Engineer: The target is adenine DNA glycosylase: MSRWHKNKQSAVTSVSNTDNFSQAVLNWFAVNGRKDLPWQQKTGAYSIWISEIMLQQTQVDTVIPYFRRFMQQFPDVNSLANAPLDSVLQHWSGLGYYARARNLHRAAQVLCEQHEGQLPQNLEALCALPGIGRSTAGAILALAFEQRQSILDGNVKRVLCRYYAISQWSGQSAVTKQLWELADKHTPMQQVAAYTQAMMDMGATVCSRSRPHCDLCPLATGCQALAQDIIKNCPAPKPRKPLPERQTRMLMLQTLGSGDILLSQREQQGIWGGLWSFPECPAEQTAEHWCAQHLGITINKPDKKHYWPVRQHCFTHFRLNIEPVHILLDATESQKITDLLVTQGNSLWYHPQQEAHFGLAAPVAKLIQQLK

The starting design is a 64-residue minibinder: MTIEEVEEYLKKNHPLLYEKFKRFVKELPKEFIEYLLDYDLSLETLFEELKKAQIAYINGFGFD

Where does it sit?

Analyst: The structures and binding effects here all come from computation, not measurement. The binder's second helix lies against target residues 124 to 132, and its third meets the stretch around target Lys241 and Pro244. The following loop reaches target Arg3, Trp169 and Ser173. The fourth helix passes the target's positively charged Arg134, Lys157 and Lys238 on its way to Tyr97 and Ala99.

Engineer: Would alanine in place of Lys20, histidine in place of Tyr39, valine in place of Leu41 and arginine in place of Ser42 help or hurt the interaction?

Analyst: Hurt, the prediction says. Originally, Lys20 hydrogen-bonds to the backbone of target Cys127, Leu129 and Ile132. In the binder's loop, Tyr39 and Leu41 rest against target Trp169, while Ser42 bonds to target Gly171 and Thr176. The mutant cannot be placed reliably, and no single edit can be blamed.

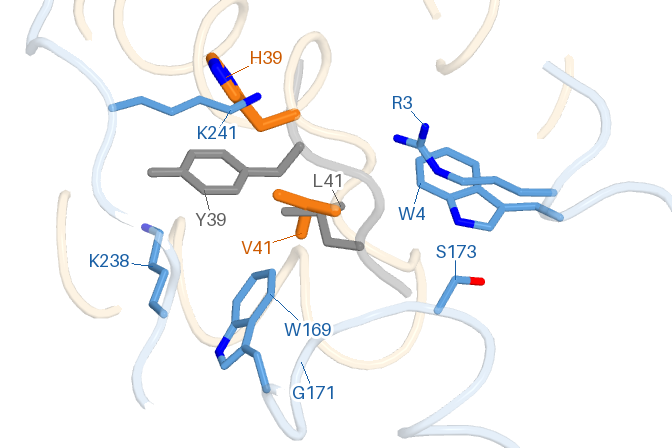
Histidine in place of Tyr39 and valine in place of Leu41, overlaid on the earlier pose, with old side chains gray, new ones orange and target residues including Trp169 and Lys238 blue. Each close-up shows one of several predicted models, with close polar atoms joined by dashes; the description keeps to bonds found in a majority of the models.

Engineer: Tell me if proline in place of Lys51 and asparagine in place of Tyr57 compromise binding.

Analyst: Yes, predicted binding is compromised. Lys51 hydrogen-bonds to target Gln56, and Tyr57 lies against target Ile271 and Phe318. The mutant's position is uncertain, but proline may disrupt the fourth helix, and asparagine offers little nonpolar surface.

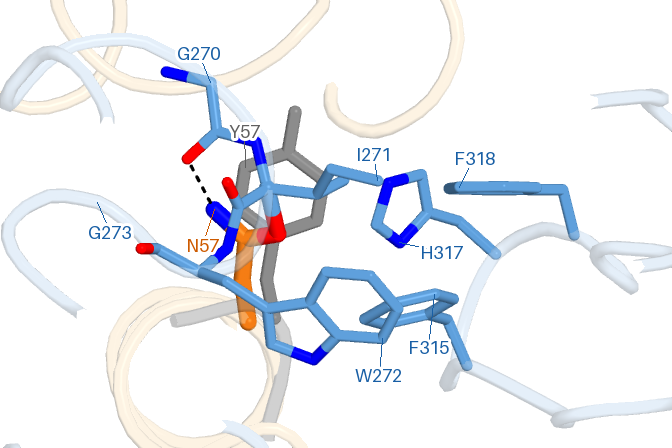
Asparagine in place of Tyr57, with target Ile271, Trp272 and Phe318.

Engineer: So if I introduce alanine in place of Pro15 and methionine in place of Leu43, does binding go down?

Analyst: No, it is expected to hold steady. Position 15, in the second helix, makes no lasting target contact either way. Methionine touches target Trp4 as leucine does, apparently an even hydrophobic exchange. The start remains the running best.

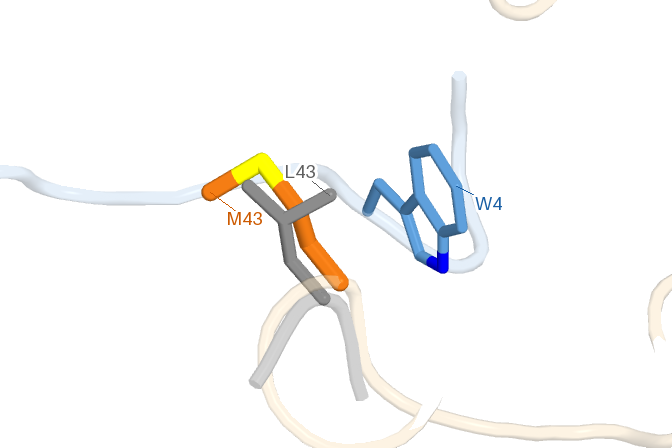
Methionine in place of Leu43, with target Trp4.

Engineer: I'm thinking about threonine in place of Asp40 and tryptophan in place of Ile55. Worth it?

Analyst: Probably not; binding is predicted to fall. Asp40 forms a salt bridge with target Arg3, and Ile55 fits against target Tyr97 and Ala99. Lost charge or added bulk could matter, but there is no dependable mutant complex to settle it.

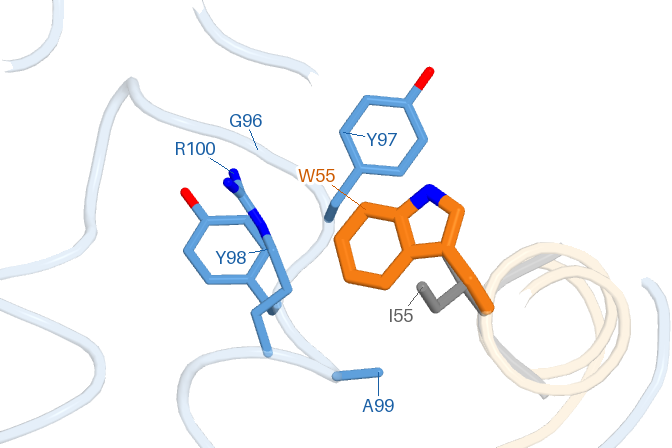
Tryptophan in place of Ile55, overlaid on the earlier pose, with target Tyr97, Ala99 and Arg100.

Engineer: Would histidine in place of Leu17, arginine in place of Asp40, phenylalanine in place of Leu41 and glutamine in place of Glu44 help or hurt?

Analyst: Hurt, as modelled. In the running best, Leu17 touches target Cys127, Leu41 touches target Trp169, and the two acids pair with target Arg3 and Arg134. Reversing one charge and neutralizing another plausibly suits those arginines poorly, though the new contacts are unresolved.

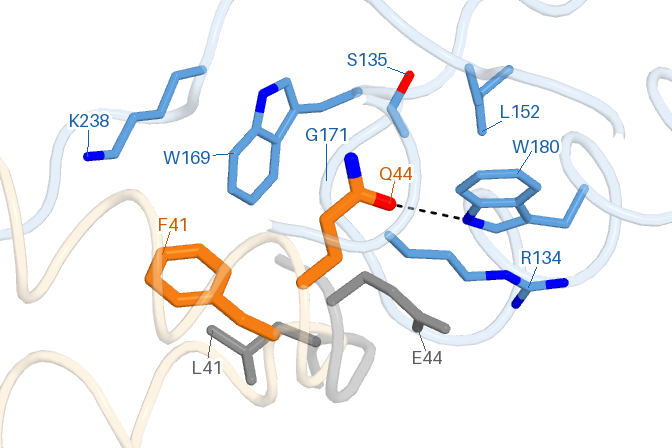
Phenylalanine in place of Leu41 and glutamine in place of Glu44, with target Arg134, Trp169 and Trp180.

Engineer: Tell me if methionine in place of Tyr35 and leucine in place of Ala56 compromise binding.

Analyst: Yes, computed binding weakens. Tyr35, in the third helix, lies along target Lys241 through Pro244 and hydrogen-bonds to the backbone there, while Ala56 has no persistent partner. No clear binding mode emerges for the mutant. Losing the ring and hydroxyl may be the cost, but the larger leucine could contribute.

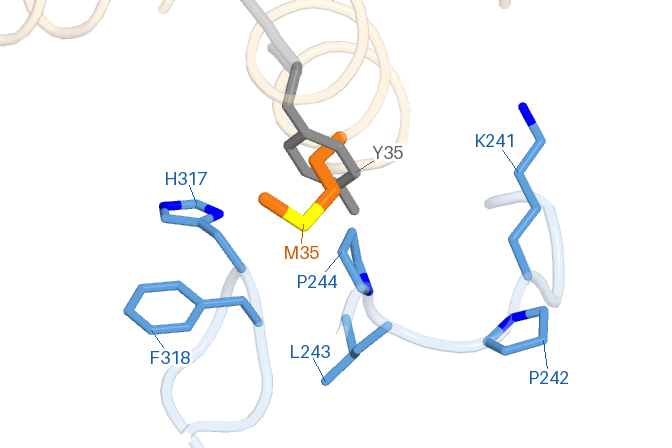
Methionine in place of Tyr35, with target Lys241 through Pro244.

Engineer: If I introduce alanine in place of both Lys20 and Pro29, does binding go down?

Analyst: Yes, it is predicted to drop. Alanine cannot reproduce lysine's bonds to the target backbone around Cys127, and it may loosen the loop where Pro29 meets target Arg246. Both are inferences, since the mutant has no trustworthy placement.

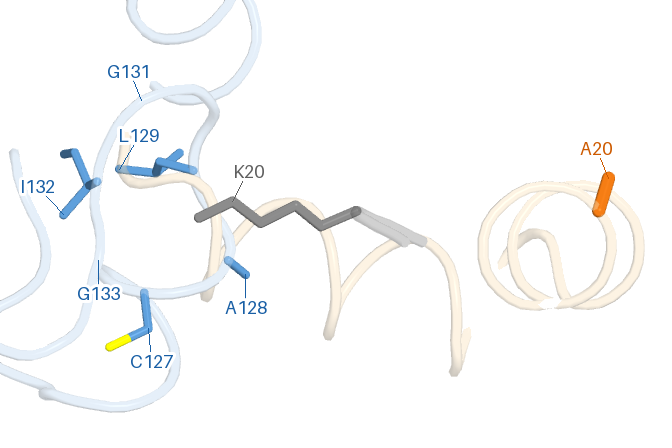
Alanine in place of Lys20, overlaid on the earlier pose, with target Cys127, Leu129 and Ile132.

Engineer: Are isoleucine in place of Leu17 and asparagine in place of Glu44 worth trying?

Analyst: Probably not; weaker binding is expected. Isoleucine changes the shape facing target Cys127, and the shorter, neutral asparagine cannot keep the salt bridge to target Arg134. Either might matter, but how this mutant sits is unclear.

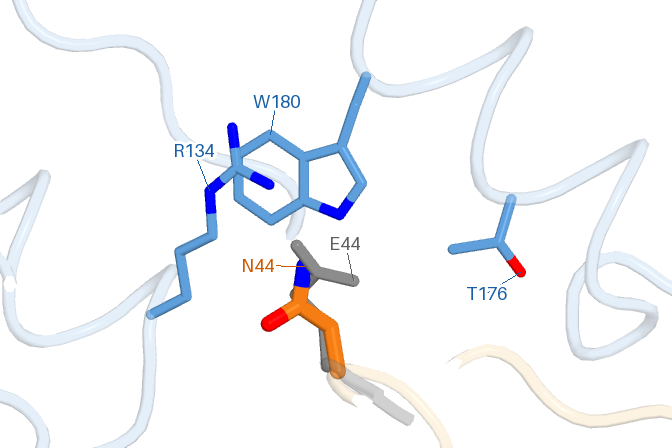
Asparagine in place of Glu44, with target Arg134, Thr176 and Trp180.

Engineer: Would histidine in place of Leu36 and aspartate in place of Asn59 help or hurt?

Analyst: Help, by prediction, and this becomes the running best. Leu36 only grazes target Lys238, whereas histidine hydrogen-bonds to it and rests against target His317. Asn59 just brushes target Tyr97, whereas aspartate settles against Tyr97 and Tyr98 and bonds to the backbone of Tyr98 and Ala99. A carboxylate is a good acceptor for backbone NH groups, which may explain part of the gain, though neither edit is isolated.

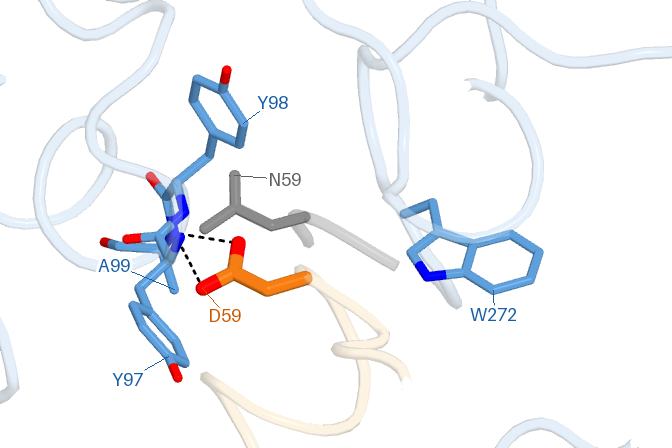
Aspartate in place of Asn59, with target Tyr97, Tyr98 and Ala99.

Engineer: Tell me if glutamine in place of Lys51 and methionine in place of Phe61 compromise binding.

Analyst: They don't; they strengthen it in the prediction, and both carry forward. In the running best, Lys51 hardly reaches target Gln56 and Gly131, while glutamine hydrogen-bonds to the Gly131 backbone. Methionine gives up phenylalanine's contact with target Tyr97, so the new bond may outweigh that loss.

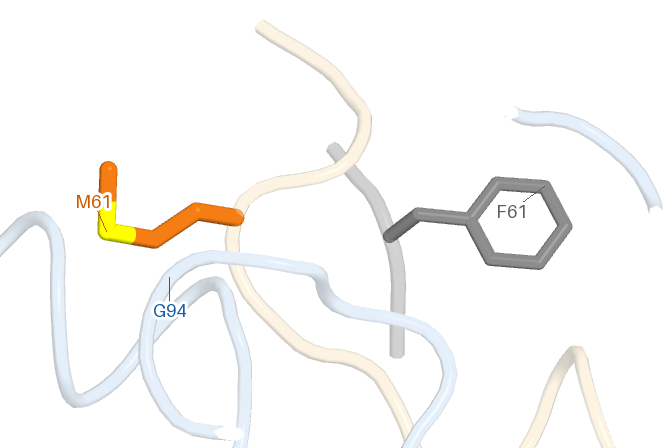
Methionine in place of Phe61, with the old binder overlaid on the new pose and target Gly94 shown.

Engineer: So if I introduce glutamate in place of Lys20, aspartate in place of Arg23, glutamine in place of Glu31 and serine in place of Thr45, does binding go down?

Analyst: Yes, modelled binding drops sharply. Beforehand, Arg23 touches target Pro130, Glu31 skims target Arg246, and Thr45 bonds to target Thr176. The mutant finds no convincing position. Backbone oxygens that welcome Lys20 should disfavor glutamate, a likely contributor among these edits.

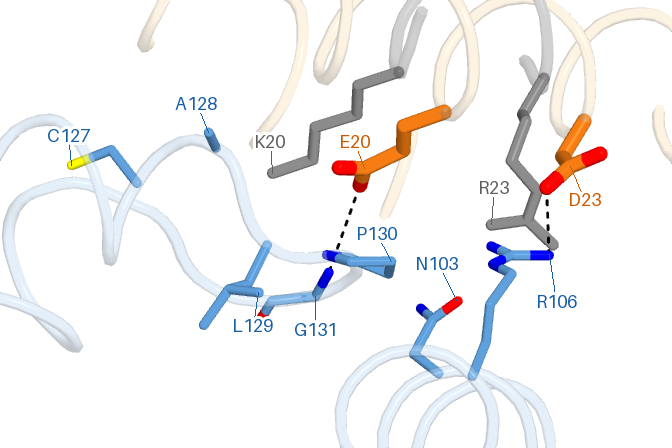
Glutamate in place of Lys20 and aspartate in place of Arg23, with target Arg106, Cys127 and Pro130.

Engineer: I'm considering isoleucine in place of both Phe32 and Tyr57, glutamine in place of Glu48 and aspartate in place of Ile58. Worth it?

Analyst: Not for binding; little change is expected, so the running best stays. Both isoleucines keep some packing but lose target Phe315. The salt bridge from position 48 to target Lys157 becomes a hydrogen bond. Position 58 trades contact with target Ala99 for a salt bridge to Arg102 and a bond to the Trp272 backbone. Gains and losses may cancel.

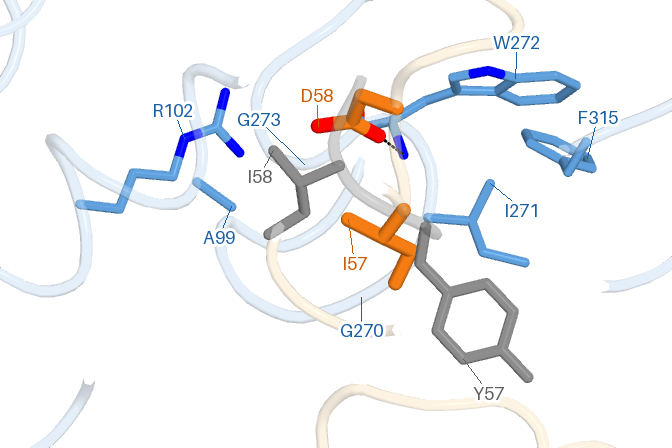
Aspartate in place of Ile58 and isoleucine in place of Tyr57, with target Arg102, Ile271 and Trp272.

Engineer: Would methionine in place of Phe32, glycine in place of Thr45, glutamate in place of Met61 and aspartate in place of Gly62 help or hurt?

Analyst: Help, with a large predicted gain, making this the running best. Gly62, in the binder's tail, has no stable contact, but aspartate bonds to the side chain and backbone of target Thr316, and through its own backbone to target Tyr97. Binder Phe63 gains packing against target Gln57 and Tyr97. Met32 keeps target His317 and Phe318 but loses Phe315, Gly45 loses threonine's contacts, and Glu61 only grazes target Tyr97. Anchoring the tail seems the likeliest explanation, although the edits are not separated.

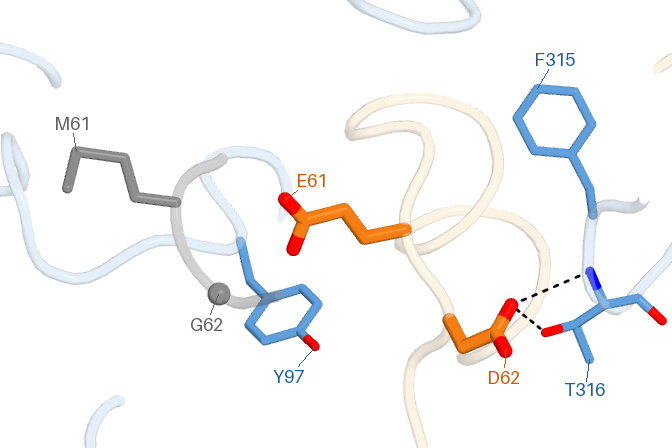
Aspartate in place of Gly62 and glutamate in place of Met61, with the old binder overlaid on the new pose beside target Tyr97, Phe315 and Thr316.

Engineer: Tell me if phenylalanine in place of both His14 and Ile55, glutamate in place of Tyr39 and serine in place of Asp40 compromise binding.

Analyst: Yes, predicted binding is badly compromised. Tyr39 nestles among target Trp169, Lys238, Pro239 and Lys241, while glutamate scarcely reaches Lys241. Position 40 exchanges its bonds to target Ser173 for a backbone bond to Arg3, and binder Leu41 leaves target Trp169. Phe14 gains target Lys6 and Phe55 adds target Arg100, apparently too little to offset the loosened loop.

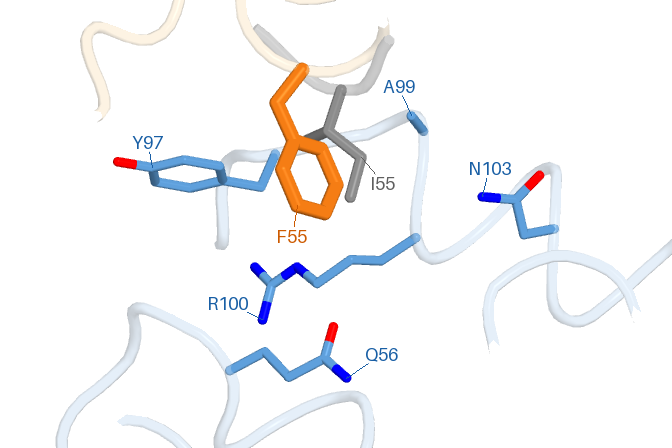
Phenylalanine in place of Ile55, with target Tyr97, Ala99 and Arg100.

Engineer: Which design comes out best?

Analyst: The one carrying Met32, His36, Gly45, Gln51, Asp59, Glu61 and Asp62, predicted to bind far better than the start: MTIEEVEEYLKKNHPLLYEKFKRFVKELPKEMIEYHLDYDLSLEGLFEELQKAQIAYIDGEDFD

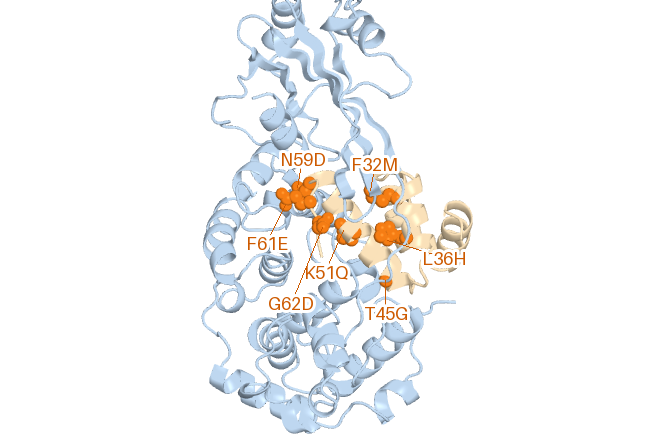
The final complex, with the target pale blue, the binder pale orange and side chains that differ from the start as orange spheres.

Engineer: What does this target want from a binder?

Analyst: The predictions favor polar side chains that bond to its backbone: lysine at binder position 20, glutamine at 51, and aspartate at 59 and 62. They also favor tyrosines at 35 and 39 around target Lys241, histidine at 36 and a hydrophobic residue at 32 beside target His317, and glutamate at 44 facing target Arg134.

Because every mutant combines edits, the cautions are tentative. Avoid removing or reversing the charge at 20, 40 or 44, stripping the rings from 35 or 39, putting proline at 51, or enlarging Ile55.